The target is a bacterial type II toxin-antitoxin system toxin of the RelE/ParE family.

Target sequence: MENNAPFEVEILPAAQKDLKVLKPHEAQAIRAVLKLENDPMLGHVLQGSLRGVRALEFNLKGGGTYRAVDTIPGSDRVCVVFLVGPHENIYQTAERRWTALRKRL

Starting minibinder: QERSALSFRLRNDIPALLRLYDAFEDYLDNPEDAGMTPEQFREEFRELKERFERIEEESSGPLSPRDQQMLDFIRSILEEIERLLEEIFARQ

Every structure and binding effect here, however believable, is computed rather than measured.

## Position 69

Q: Binder Gln69, in helix 3, rests against target Ile11 and hydrogen-bonds to its backbone. What does p.Gln69Trp do to the starting design, our template?

A: It is expected to reduce affinity sharply. No reliable pose emerges, perhaps because the bulky ring cannot reproduce that hydrogen bond.

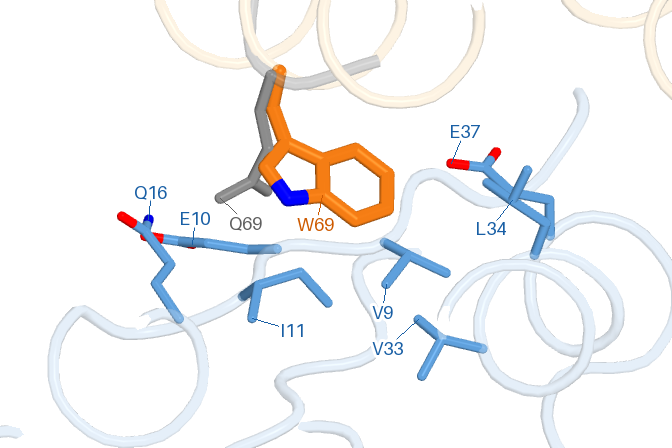
p.Gln69Trp overlaid on the template's pose near target Ile11, with the old side chain gray, the new one orange and target residues blue. The close-ups each come from a single predicted structure, whose polar contacts are dashed; the text follows the consensus of the predictions, so the two can differ.

## Leucine at 66

Q: Binder Arg66, also in helix 3, lies against target Glu8 and Val78 and forms salt bridges with Glu8 and Glu10. How does p.Arg66Leu fare?

A: The modelled interaction gets much weaker, and the binder's placement becomes uncertain. Leucine can pack, but has no charge to offer the glutamates.

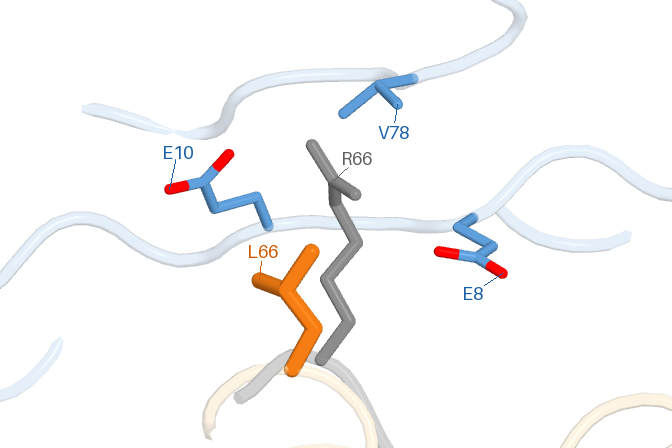
p.Arg66Leu overlaid on the template's pose, with target Glu8, Glu10 and Val78.

## Position 18

Q: In helix 1, binder Leu18 sits against target Arg31 and Leu34. What follows from p.Leu18Tyr?

A: The predicted effect is strongly negative, with no trustworthy pose. Tyrosine may be too large for this spot on the target's helix.

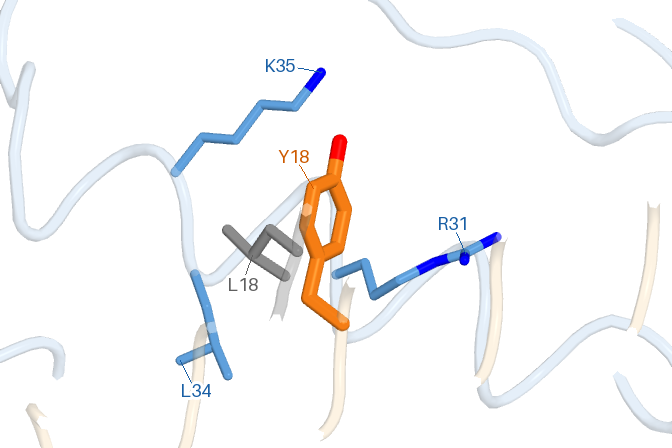
p.Leu18Tyr beside target Arg31, Leu34 and Lys35.

## Threonine at 66

Q: What if p.Arg66Thr puts a small polar residue where arginine meets target Glu8, Glu10 and Val78?

A: This mutation is expected to reduce affinity, though less than leucine. The pose is again unresolved; a short, neutral side chain presumably cannot replace the salt bridges.

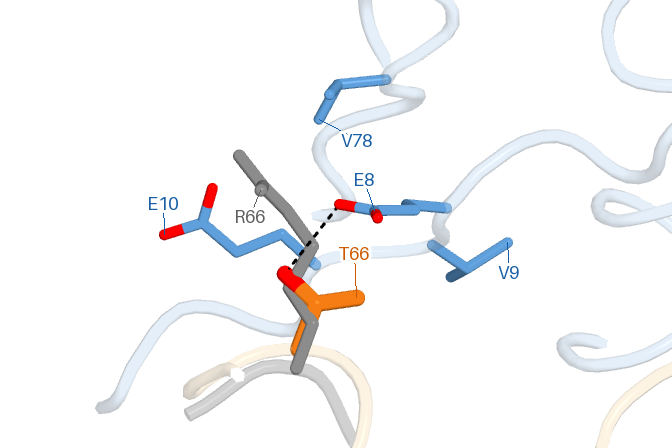
p.Arg66Thr near target Glu8, Glu10 and Val78.

## Position 29

Q: Binder Asp29, in helix 1, forms a salt bridge with target Lys61. What happens with p.Asp29Asn?

A: The modelled interaction weakens greatly, leaving no dependable pose. Asparagine keeps the size but drops the charge, so the charge probably matters.

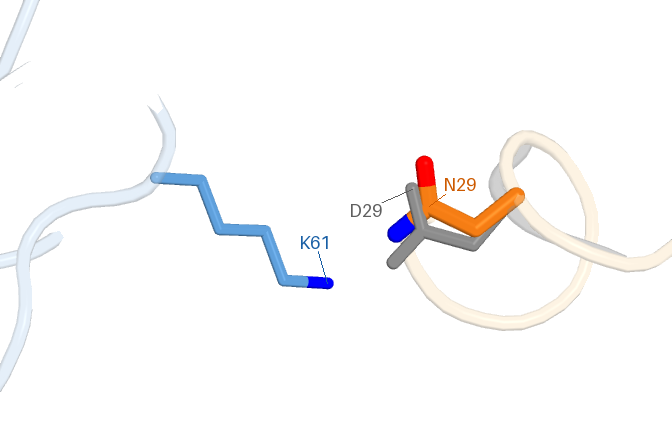
p.Asp29Asn overlaid on the template's pose, with target Lys61.

## Methionine at 66

Q: How does a long, flexible side chain, p.Arg66Met, compare with the arginine that contacts target Glu8, Glu10 and Val78?

A: A large negative effect is predicted, and the binder finds no convincing position. Taken with leucine and threonine, this suggests the site needs positive charge.

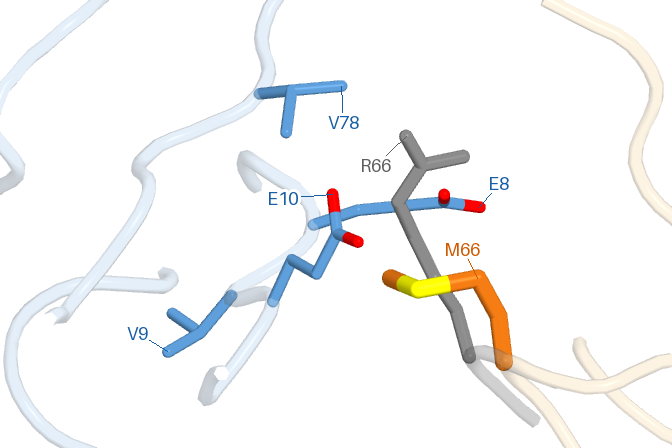
p.Arg66Met near target Glu8, Glu10 and Val78.

## Positions 8 and 22

Q: In helix 1, binder Phe8 leans on target Pro6, and binder Asp22 pairs with target Arg31. What does p.Phe8Gln/p.Asp22Glu do?

A: The predicted effect is about neutral, so the template stays. Gln8 has no lasting contact and Glu22 only grazes Arg31, but binder Glu25 now forms a salt bridge with that arginine, possibly compensating.

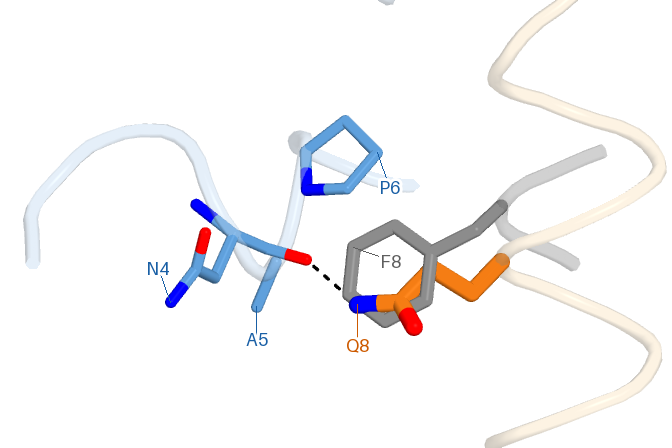
p.Phe8Gln near target Asn4, Ala5 and Pro6.

## Position 25

Q: In the template, binder Glu25 of helix 1 only brushes target Gln28 and Lys61. What comes of p.Glu25Arg?

A: Affinity is expected to fall steeply, and no pose is credible. The reversed charge may be repelled by target Lys61 and Arg31.

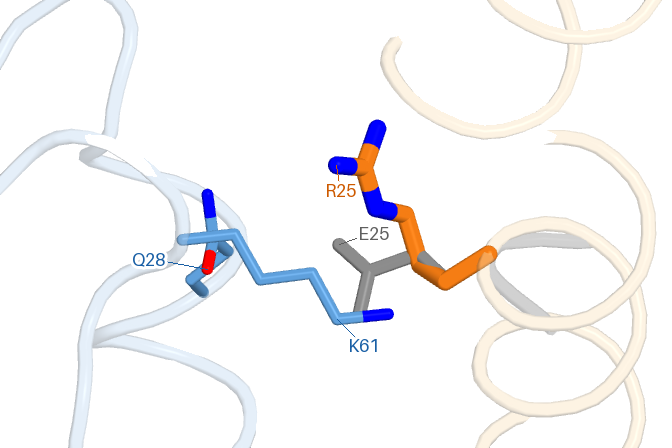
p.Glu25Arg overlaid on the template's pose, with target Gln28 and Lys61.

## Asparagine at 21

Q: Binder Tyr21, in helix 1, lies across target Gln28 and Arg31. How does p.Tyr21Asn perform?

A: The modelled interaction gets far weaker, without a well-defined pose. Asparagine likely offers too little surface to replace the ring.

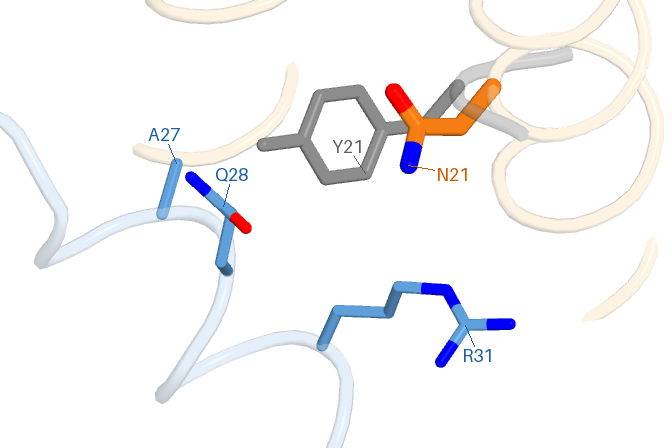
p.Tyr21Asn overlaid on the template's pose, with target Ala27, Gln28 and Arg31.

## Position 76

Q: Binder Ser76, in helix 3, makes only glancing contact with target Ala27 and Ile30. What does p.Ser76Arg change?

A: It is expected to enhance affinity, and this mutant becomes the template. Arg76 forms a salt bridge with target Glu26 and packs against Ile30. Arginine seems suited to both, having a nonpolar stem and a charged tip.

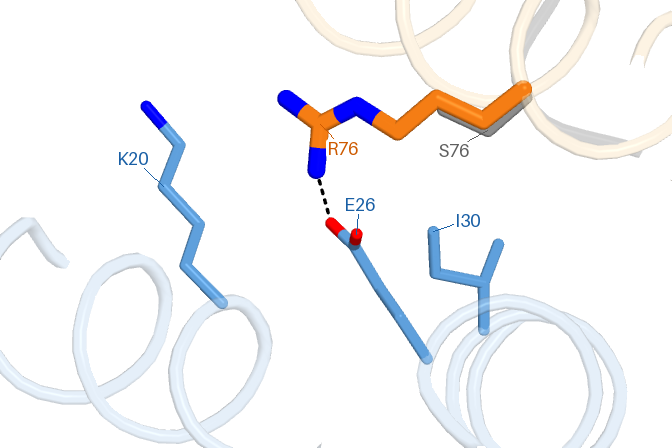
p.Ser76Arg with target Lys20, Glu26 and Ile30.

## Phenylalanine at 21

Q: What if p.Tyr21Phe removes just the hydroxyl from the ring lying on target Gln28 and Arg31?

A: The predicted effect is positive, and the mutation joins the template. Phe21 keeps those contacts and adds target Ala27. Binder Glu25 gains a salt bridge to Arg31, while binder Ile77 leaves Ala27 and Arg31. A wholly nonpolar ring may settle better here.

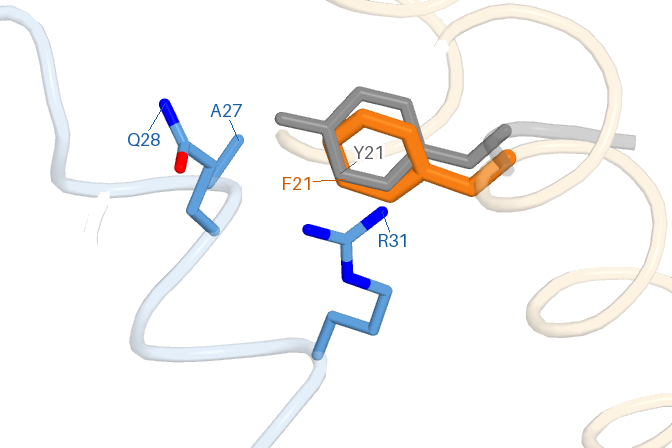
p.Tyr21Phe with target Ala27, Gln28 and Arg31.

## Position 2

Q: Binder Glu2, in the N-terminal loop, has no persistent contact with the target. What is the effect of p.Glu2Arg?

A: The modelled interaction is essentially unchanged, and the template keeps Glu2. Arg2 also stays off the target, which probably explains why its charge matters little.

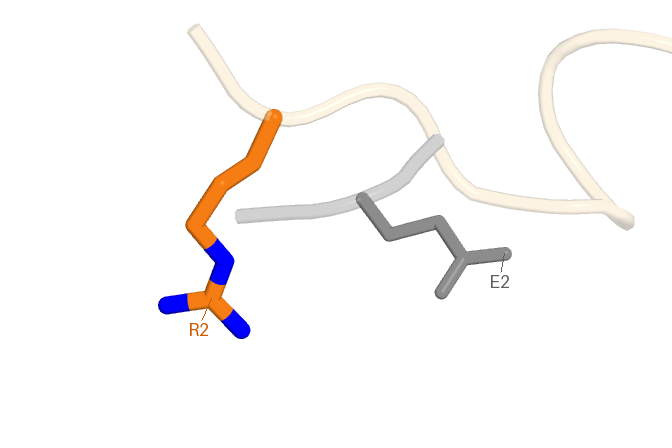
p.Glu2Arg, with no target residue near enough to draw.

## Positions 14 and 19

Q: In helix 1, binder Ile14 skims target Glu37, and binder Arg19 has no stable partner on the target. How does p.Ile14Val/p.Arg19Asp fare?

A: The modelled interaction gets stronger, and both mutations enter the template. Val14 just reaches target Leu34, and Asp19 remains unengaged. Binder Arg3 gains a hydrogen bond to the backbone of target Phe7, while binder Arg11 stops packing on Glu37. These shifts do not clearly explain the gain, and neither mutation can be credited alone.

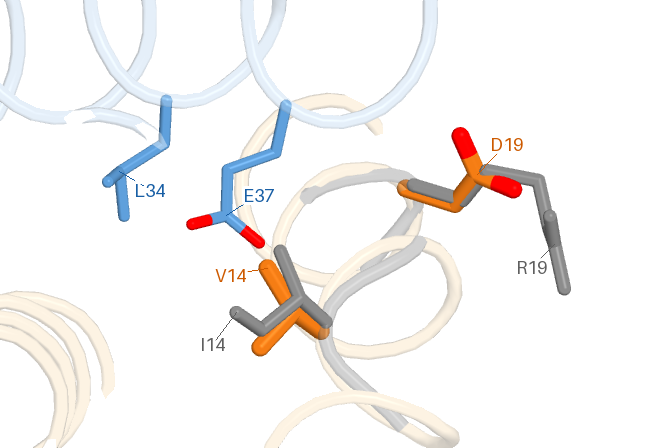
p.Ile14Val/p.Arg19Asp, with target Leu34 and Glu37.

## Tyrosine at 21

Q: Binder Phe21 covers target Ala27, Gln28 and Arg31. What does p.Phe21Tyr do in the present template?

A: The predicted effect is strongly negative. Tyr21 keeps the packing and even hydrogen-bonds to the backbone of Gln28, and binder Asp67 no longer sits near the like charge of target Glu8. However, binder Glu25 loses its salt bridge to Arg31. The hydroxyl may disturb that pairing, showing that an added hydrogen bond need not be a net gain.

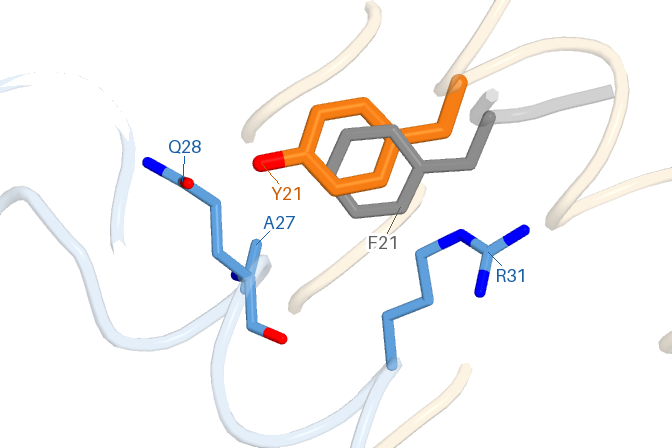
p.Phe21Tyr with target Ala27, Gln28 and Arg31.

## Positions 2 and 14

Q: Binder Glu2 makes no steady target contact, and binder Val14 lightly touches target Leu34. What results from p.Glu2Gln/p.Val14Leu?

A: The pair is expected to reduce affinity. Gln2 stays free, while Leu14 packs against target Leu34 and Glu37. Binder Arg11, Asp22 and Glu25 gain contacts with target Glu37, Lys35 and Gln28, respectively, but binder Arg3 loses its hydrogen bond to Phe7. Leucine might shift the helix, though its effect is not isolated.

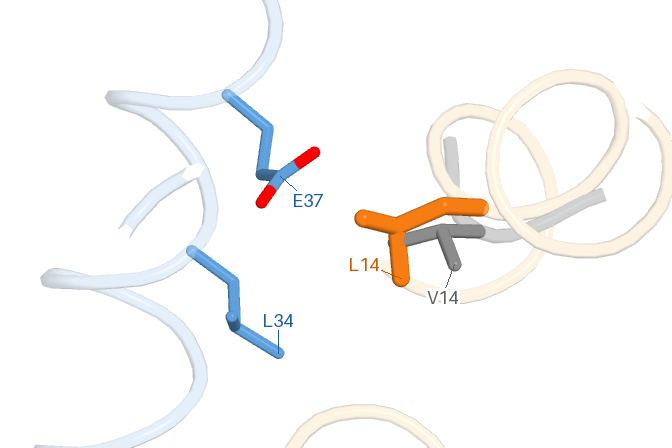
p.Val14Leu with target Leu34 and Glu37.

## Position 3

Q: Binder Arg3, in the N-terminal loop, rests on target Pro6 and Glu8, hydrogen-bonds to the Phe7 backbone and forms a salt bridge with Glu8. What about p.Arg3Met?

A: The modelled interaction gets weaker. Met3 only packs on target Ala5 and Pro6, and binder Arg11 loses its salt bridges to Glu8 and Glu37. New links from binder Asp22 to target Lys35 and from binder Glu25 to target Lys61 apparently cannot compensate. Arg3 may help hold this end in place.

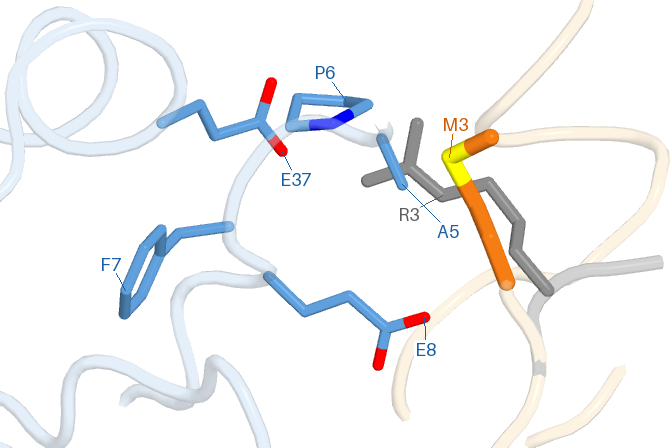
p.Arg3Met with target Ala5, Pro6, Phe7, Glu8 and Glu37.

## Positions 1 and 15

Q: Binder Gln1, at the chain's tip, grazes target Asp76, and binder Pro15, in helix 1, grazes target Asn38. What does p.Gln1His/p.Pro15Leu bring?

A: A large drop in affinity is expected, with no reliable pose. Such faint contacts do not explain it. Replacing proline could reshape helix 1, but the mutations are not tested separately.

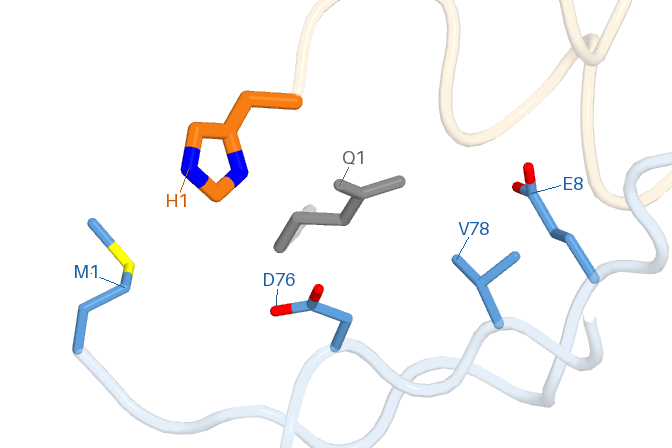
p.Gln1His overlaid on the template's pose, with target Met1, Glu8, Asp76 and Val78.

## The design and its target

The best design carries p.Ile14Val/p.Arg19Asp/p.Tyr21Phe/p.Ser76Arg. Its interface is confidently modelled, and its predicted binding is much stronger than at the start.

Final sequence: QERSALSFRLRNDVPALLDLFDAFEDYLDNPEDAGMTPEQFREEFRELKERFERIEEESSGPLSPRDQQMLDFIRRILEEIERLLEEIFARQ

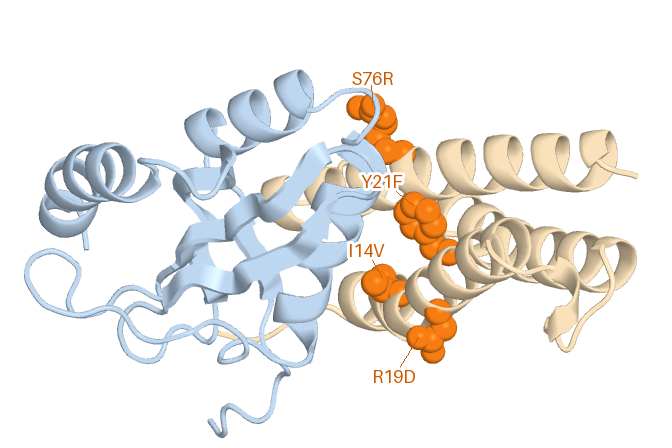
The final complex, with the target pale blue, the binder pale orange and side chains that differ from the start as orange spheres.

The predictions favor a nonpolar center on the target's helix. Binder Leu18 meets target Arg31 and Leu34, and binder Phe21 covers Ala27, Gln28 and Arg31. Binder Met70, Phe73 and Ile77, never varied, extend this packing over target Ile11, Leu19, Ile30 and Leu34. Binder Gln69 supplies a hydrogen bond to the target's Ile11 backbone.

Around that center, they favor complementary charges. Binder Arg3, Arg11 and Arg66 engage the acidic patch of target Glu8, Glu10 and Glu37, and binder Arg76 reaches Glu26. Binder Asp22 and Glu25 pair with target Arg31, and binder Asp29 with Lys61. Position 2 appears tolerant, and Val14 and Asp19 are supported only as a pair.

The predictions argue against removing the charge at binder positions 3, 29 or 66, reversing it at 25, placing large aromatics at 18 or 69, and either losing the ring or adding a hydroxyl at 21.